Target, FAD synthase from Korarchaeum cryptofilum: MLEMGRRVMVAGTFDIIHEGHIKMLWSAKSLAGDDGELVVVVARDENVRKYKKREPILEESIRAYIVKNLKPVDRVVLGERDPIESVLKLRPDVIALGYDQWADENWLREELLKRGLNVEIVRLPRFGDSSSSSIVRRVIKLFCSSE

Starting design, a 65-residue minibinder: DESEEIELTMLNAALTLPGDEEMREMFREFVRRIKKVGGDPKKAKKLLKEFMEEIKEARELEDEQ

A model of the two together, with the target as the first chain:
């Protein structure tokens, strides 16, 4: 296990924060080591619309502000229009992928190597059963009867 | 350059979109197929478009359940 400082990157929407996000961020922070940093890339509203085909609940500035104030997070940046540019500008030592991110670890590592970046890819496990969408559905069920 | 555009499109999509293990396997198969196209940008672009439509359809079916 590396104890030396590393830059760890996590990217995501981070809309309605739940305990799964917190556990995942602590897991990612542990990969950074004592002198390292966890940098979180928060997706812009435009990219949420483009890729996920839905509106975020909270606008990007609010989502970034909340994430910046979570204990494991050392730094937050808003994502670039092209996600790869965020990676290339940040030049992380480690990318921590959530259990449900589509990117294949080996393929992503090879693509980044072609672009001059030697990055360790770590896929984190699922932390609990909460999700932002399930929370929203529960709110609708609780507060929206027939109107 | 068309090949680079295709690679960039694939990379940006994979970095952003969710996917379970089945969708990652579909992606690995797509990568294998695109390598066999031998660098023909027209065939690669067509394959990418078809693959993205397959993935979109798969995501919509899961959402309906």
């Amino acid at each position: 296990m590396l104890e030396m400082g590393r830059r760890v990157m996590v990217a995501g929407t981070f809309d309605i924060i739940h305990e799964g996000h917190i556990k995942m961020l602590w897991s990612a922070k542990s990969l950074a080591g004592d002198d390292g940093e966890l940098v979180v890339v928060v997706a812009r509203d435009e990219n949420v619309r483009k890729y996920k085909k839905r509106e975020p609940i909270l606008e990007e500035s609010i989502r970034a502000y909340i994430v910046k104030n979570l204990k494991p997070v050392d730094r937050v940046v808003l994502g670039e229009r092209d996600p790869i540019e965020s990676v290339l500008k940040l030049r992380p030592d480690v990318i921590a992928l959530g259990y449900d991110q589509w990117a294949d670890e080996n393929w992503l590592r090879e693509e980044l190597l072609k672009r001059g970046l030697n990055v360790e890819i770590v896929r984190l496990p699922r932390f609990g059963d909460s999700s932002s969408s399930s929370i929203v559905r529960r709110v609708i069920k609780l507060f929206c009867s027939s109107e | 350059d068309e090949s680079e555009e295709i690679e960039l499109t694939m990379l940006n999509a994979a970095l952003t979109l969710p996917g379970d293990e089945e969708m990652r396997e579909m992606f690995r198969e797509f990568v294998r197929r695109i390598k066999k196209v031998g660098g023909d940008p027209k065939k690669a672009k067509k394959l990418l478009k078809e693959f993205m439509e397959e993935i979109k359809e798969a995501r919509e079916l899961e959402d309906e359940q």

The site centres on a target loop running from Tyr99 to Asp104, which presents both backbone hydrogen-bonding groups and the large indole ring of Trp102. Neighbouring helices contribute Tyr51 and Lys52, Pro83 and Ile84, and a face bearing Trp107, Leu108, Glu111 and Arg115. The starting binder lays its first helix and the following loop across this surface, with its second and third helices closing around the target's Trp102. All structures here are computed, and every verdict on binding is a prediction drawn from a modelled interface, not a measurement.

## Positions 17 and 27

L17M/F27Y is predicted to be harmful. The binder's Met17 does what leucine did, resting on the target's Tyr51 and Trp102 and sharing a backbone hydrogen bond with the latter. Tyr27 keeps phenylalanine's contacts with the target's Trp102 and Trp107 and adds Asp104. Elsewhere the binder's Leu11 moves from Trp107 to Leu108, and its Ala14 meets Trp102. These small changes do not explain the decline.

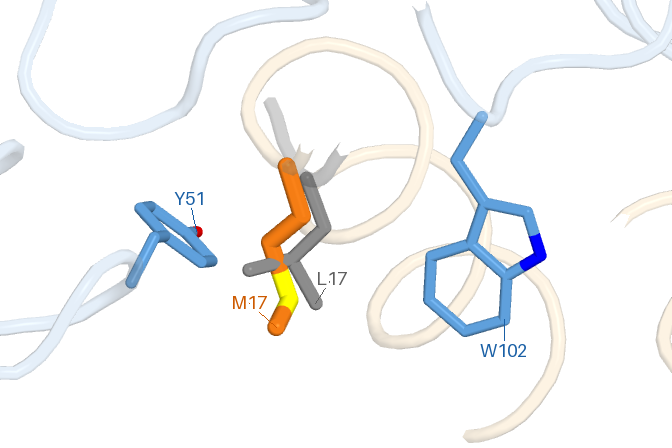
L17M beside the target's Tyr51 and Trp102, with the old side chain gray, the new one orange and target residues blue. In every panel, a dashed line is a polar contact in that particular model; the description keeps to bonds found in a majority of the models.

## Around the first loop

Predicted affinity is far lower for A13L/P18V/G19K/F27Y, and the mutant has no reliable docked position. In the starting design, the binder's Ala13 and Pro18 only graze the target, while Gly19 bonds backbone to backbone with the target's Asp100. Replacing both proline and glycine may reshape that loop, although the bulkier residues at 13 and 27 could also contribute.

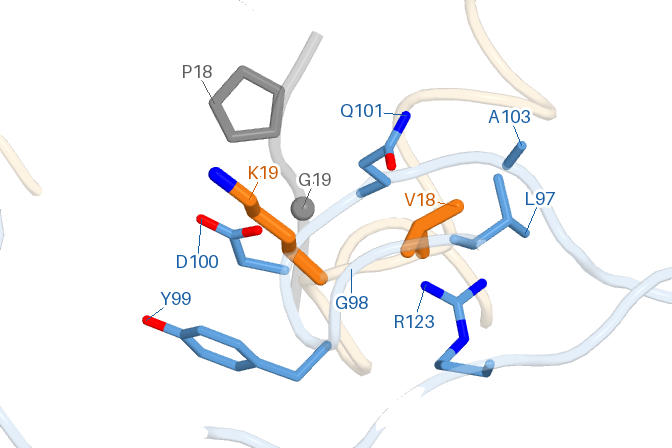
G19K and P18V, overlaid on the earlier pose, near the target's Tyr99, Asp100 and Gln101.

## A methyl group at 14

A14G is expected to be a much weaker binder, and it cannot be placed with confidence. The binder's Ala14 sits against the target's Ala103 and forms a backbone hydrogen bond with it. Glycine lacks the methyl group and is less inclined to stay helical, either of which might matter among these neighbours.

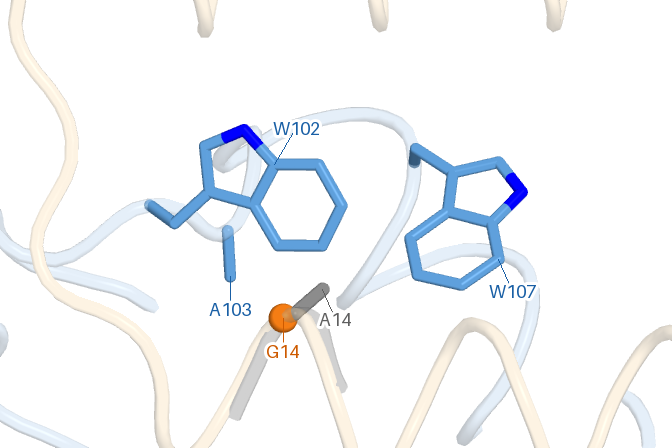
A14G near the target's Trp102, Ala103 and Trp107.

## Positions 13 and 24

A13L/R24I is predicted to be very harmful, leaving no well-defined complex. The binder's Arg24, despite lying near the like charge of the target's Arg123, leans on Trp102 and hydrogen-bonds to the backbone of Gln101. An isoleucine side chain cannot make that bond. Leu13 may also crowd the space by the target's Tyr51 and Trp102, so the cause remains open.

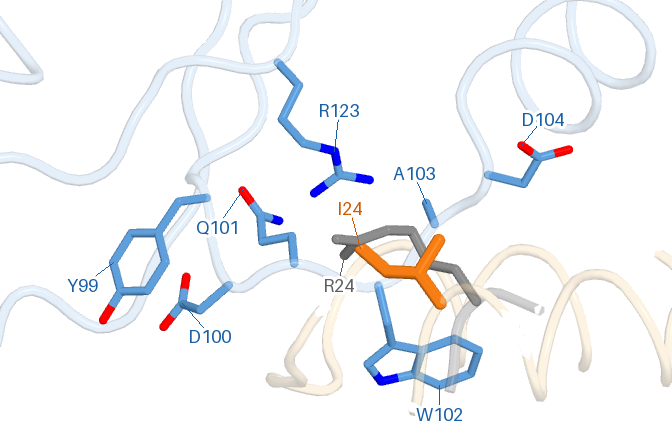
R24I with the target's Gln101, Trp102 and Arg123.

## The first helix and its loop

With E7I/A14G/L17M/P18E, predicted affinity is higher, and this mutant becomes the best design so far. The binder's Glu7 paired with the target's Lys114 and Arg115 but sat near the negative Glu111. Ile7 instead lies against Trp107 and Glu111, and the binder's Glu4 takes up a salt bridge to Arg115. Where Pro18 scarcely made contact, Glu18 forms a salt bridge with the target's Lys52, rests on Asp100 and Gln101, and bonds through its backbone to Trp102. Met17 also reaches Lys52, and Gly14 keeps the backbone bond to Ala103.

The pose shifts, and the binder gives up Met23's backbone bond to the target's Trp102 and Arg28's packing against Asp104. No single edit can take the credit. Since A14G alone is predicted to be very harmful, its effect evidently depends on its companions.

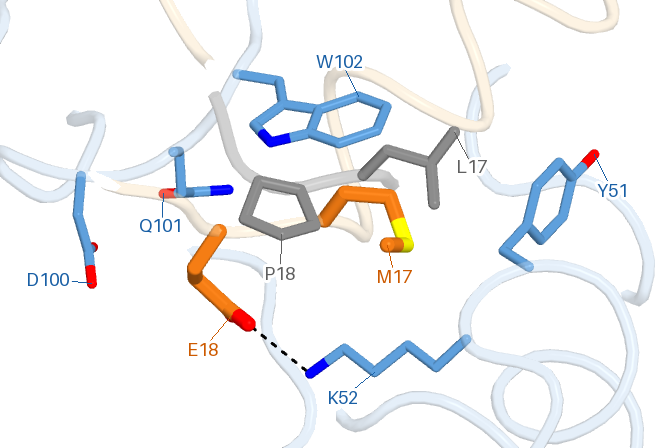
L17M and P18E among the target's Tyr51, Lys52, Asp100, Gln101 and Trp102.

## Position 8 and the tail

L8I/Q65M is predicted to be harmless but brings no gain, and is not kept. The binder's Ile8 settles against the target's Ile84, which leucine only brushed. At the chain's end, Met65 skims the target's Arg54 and Ser133. Both contacts appear too peripheral to matter.

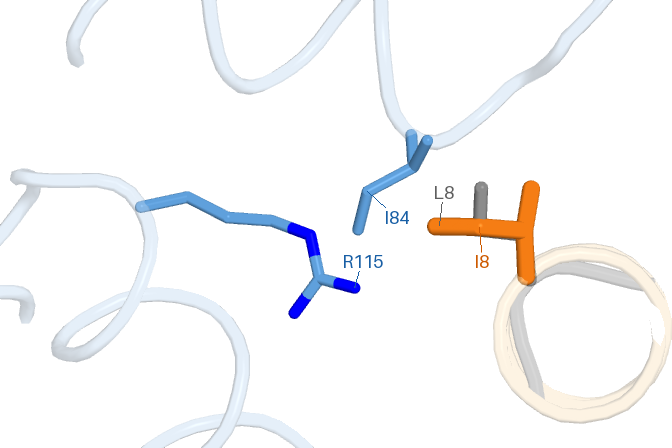
L8I beside the target's Ile84 and Arg115.

## Positions 4, 9, 14 and 17

The mutant E4Y/T9I/G14A/M17L is expected to bind far more weakly and has no dependable pose. Tyrosine cannot replace the salt bridge from the binder's Glu4 to the target's Arg115, while position 9 had little contact to lose. The other edits restore starting residues, which may suit the shifted pose less well.

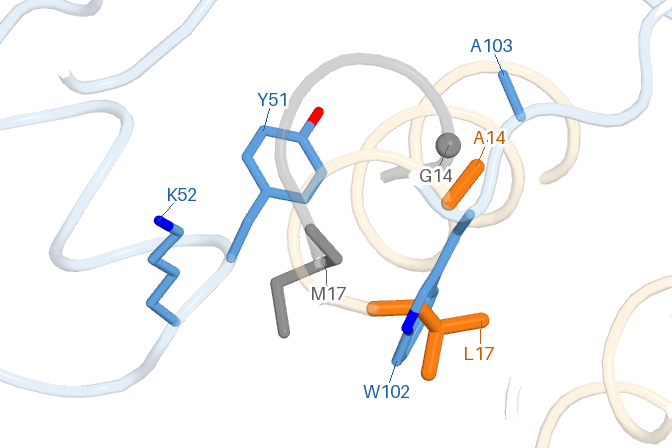
M17L and G14A, overlaid on the earlier pose, near the target's Tyr51, Lys52, Trp102 and Ala103.

## Positions 9, 14, 16 and 18

Predicted affinity is lower for T9E/G14A/T16S/E18D. The binder's Glu9 finds no lasting partner, and Ala14 touches the target's Ala103 but loses the backbone bond. Ser16 keeps the target's Tyr51 and lets go of Lys52. Asp18 retains the Lys52 salt bridge, but the shorter side chain leaves Gln101 and puts its charge near the target's Asp100. The binder's Ile7, Leu11 and Met17 also shed contacts, suggesting a generally looser fit.

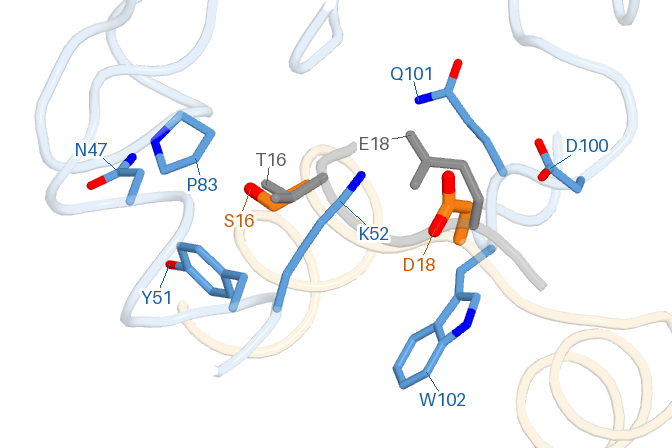
E18D and T16S with the target's Tyr51, Lys52, Asp100 and Gln101.

## Edits across all three helices

E4K/G19D/K35N/I55T is predicted to be severely harmful, with no convincing placement on the target. Each edit has a plausible cost. The binder's Lys4 would face the positive Arg115 of the target, and Asp19 brings negative charge to where glycine bonded with Asp100. Asn35 gives up lysine's salt bridge to the target's Glu110, and Thr55 offers Trp102 less nonpolar surface.

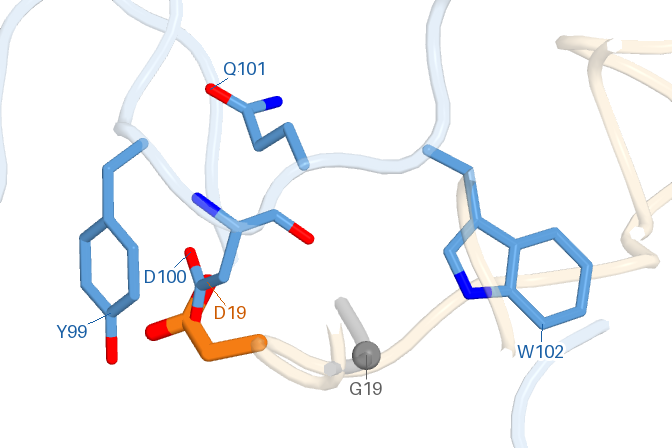
G19D, overlaid on the earlier pose, beside the target's loop from Tyr99 to Trp102.

## Positions 7, 15, 24 and 31

I7V/L15A/R24M/V31I is expected to be a far weaker binder, and its pose is uncertain. Alanine removes most of the side chain with which the binder's Leu15 covers the target's Pro83 and Ile84. Methionine cannot reproduce the hydrogen bond from Arg24, which in this pose goes to the backbone of the target's Tyr99. The edits at 7 and 31 are milder, though both alter packing against the target's Trp107.

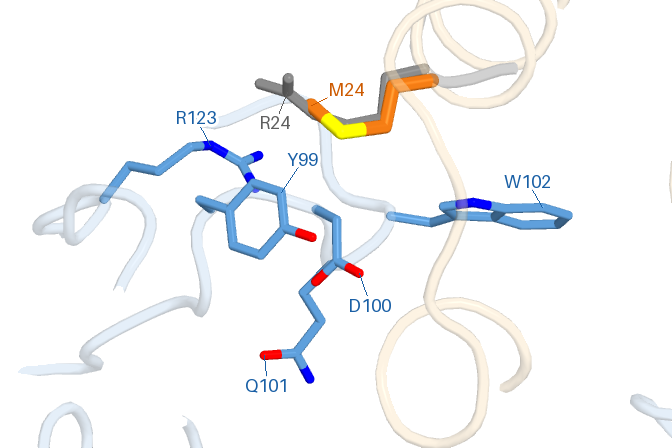
R24M near the target's Tyr99, Asp100, Trp102 and Arg123.

## A carboxylate at 23

M23E is predicted to be helpful and joins the best design so far. The binder's Met23 makes only glancing contact with the target's Trp102, whereas Glu23 hydrogen-bonds to it. A tryptophan offers an NH donor as well as a nonpolar face, and a carboxylate is a good acceptor. With just one edit, the gain belongs to this position and probably to that bond.

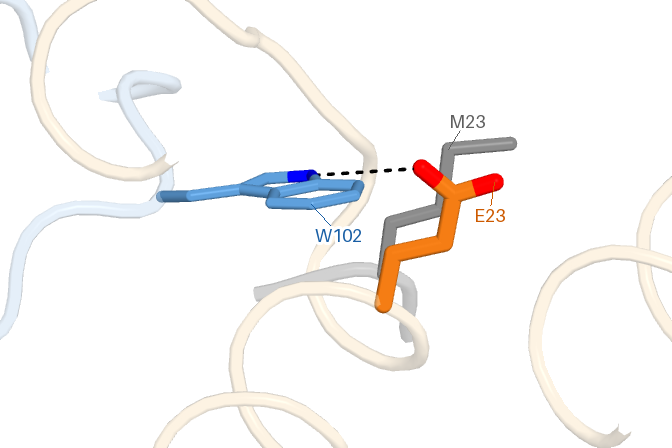
M23E beside the target's Trp102.

## Branching at 8

L8I leaves predicted affinity about the same and is not carried forward. The binder's Ile8 again meets the target's Ile84, and its Asn12 gains a hydrogen bond to Asp82. Added contacts evidently need not improve the interface as a whole.

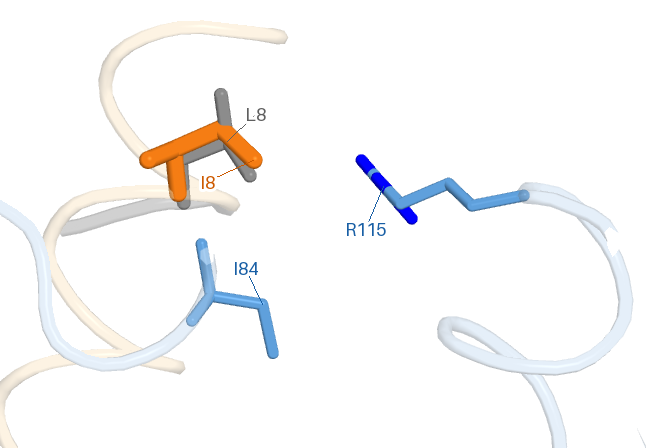
L8I with the target's Ile84 and Arg115.

## Positions 4, 10, 35 and 55

For E4D/M10L/K35A/I55F, predicted affinity is much lower. The binder's Asp4, Leu10 and Phe55 keep their respective target partners, Arg115, Trp107 and Trp102. Ala35, however, loses both lysine's packing on Trp107 and its salt bridge to Glu110. The binder's Ile7, Leu11 and Ala13 also slip from Trp107, Leu108 and Trp102, respectively. Losing Lys35 is the most visible cause, though the changed shapes at 10 and 55 may help unseat the first helix.

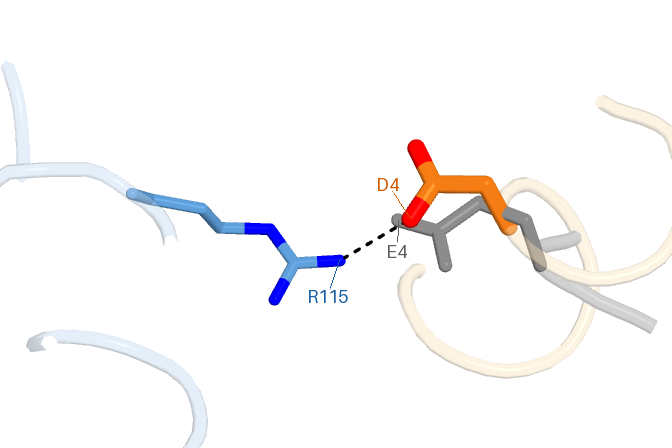
E4D beside the target's Arg115.

## Positions 16 and 27

T16M/F27Y is expected to be a stronger binder, and both edits enter the best design so far. The binder's Thr16 rests only on the target's Tyr51, while the longer, flexible Met16 also reaches Ala43, Asn47 and Pro83. Tyr27 keeps its ring against the target's Trp102, Ala103 and Trp107 and extends to Asp104. The binder's Leu11 loses touch with Ile84. Filling the pocket at 16 is an attractive explanation, particularly as F27Y appears in earlier mutants with lower predicted affinity, but neither edit is tested alone.

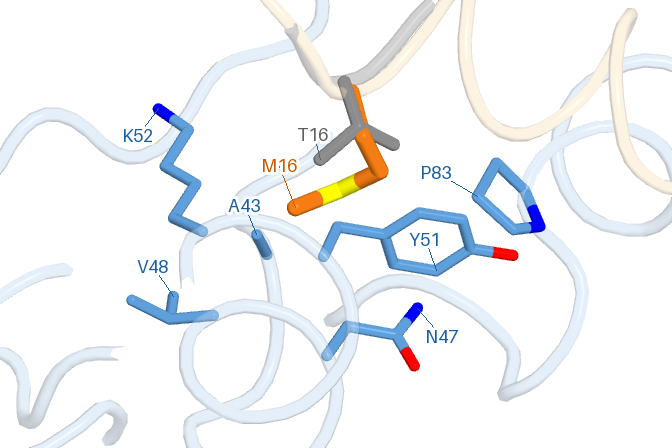
T16M among the target's Ala43, Asn47, Tyr51 and Pro83.

## Positions 12, 27, 55 and 59

N12D/Y27K/I55L/R59E is predicted to be highly harmful, and no trustworthy pose emerges. The binder's Asn12 hydrogen-bonds to the backbone of the target's Ile84. Aspartate lacks the amide donor and would bring a negative charge beside the target's Asp82. Lys27 removes the aromatic ring lying against the target's two tryptophans. The edits at 55 and 59, near Trp102, look gentler but cannot be excluded.

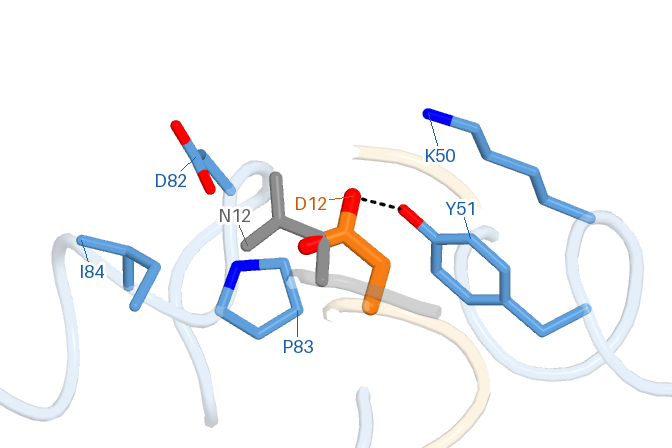
N12D near the target's Tyr51, Asp82, Pro83 and Ile84.

## The end of the second helix

V37A is predicted to be harmless, with no benefit, so valine stays. Neither side chain at this binder position makes sustained contact with the target, which fits the unchanged outcome.

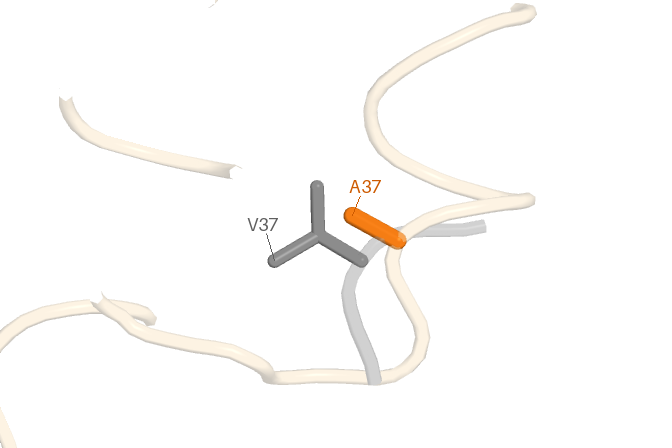
V37A, with no target residue near enough to be drawn.

## Positions 7, 17, 27 and 41

The mutant I7E/M17L/Y27F/P41A has lower predicted affinity. The binder's Glu7 still touches the target's Trp107 but returns a negative charge to the vicinity of Glu111, and Glu4 loses its salt bridge to Arg115. Phe27 no longer reaches the target's Ala103 and Asp104. Leu17 keeps methionine's partners, and position 41 is away from the interface, so the contacts point mainly to 7 and 27.

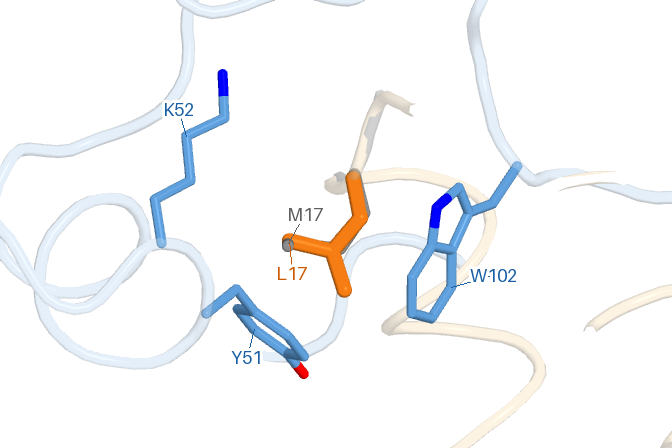
M17L with the target's Tyr51, Lys52 and Trp102.

## What the target asks of a binder

The best design overall carries E7I/A14G/T16M/L17M/P18E/M23E/F27Y. Its modelled interface is confident, and its predicted affinity is far higher than that of the starting design.

Final sequence: DESEEIILTMLNAGLMMEGDEEEREMYREFVRRIKKVGGDPKKAKKLLKEFMEEIKEARELEDEQ

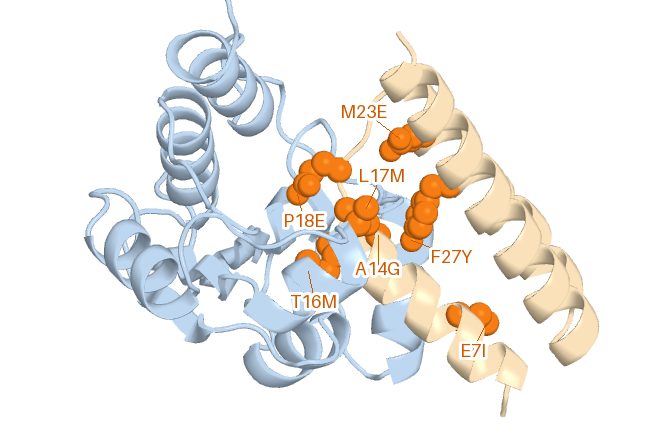
The final complex, with the target pale blue, the binder pale orange and side chains that differ from the start as orange spheres.

The predictions favor a binder that encloses the target's two tryptophans. Around Trp102 are the binder's Ala13, Met17, Arg24, Phe51 and Ile55, with a hydrogen-bond acceptor at 23, the only gain traced to a single edit. Trp107 takes nonpolar surface from the binder's Ile7, Met10, Leu11, Val31 and Ile34, and an aromatic ring at 27 spans both indoles. Toward the target's Tyr51, Pro83 and Ile84, the favored binder residues are an amide at 12, leucine at 15 and a long nonpolar side chain at 16.

The binder's backbone at 14, 17 and 19 bonds to the target's Ala103, Trp102 and Asp100. Glycine is favored at 19, and at 14 only alongside the accompanying edits. At the rim, the binder's Glu4, Glu18 and Lys35 complement the target's Arg115, Lys52 and Glu110.

Although drawn mostly from combined edits, the predictions argue against negative charge at binder positions 7, 12 and 19, shortening 15, 18 or 35, enlarging 13, and making 24 nonpolar. The edits tried at 8, 37 and 65 make little predicted difference.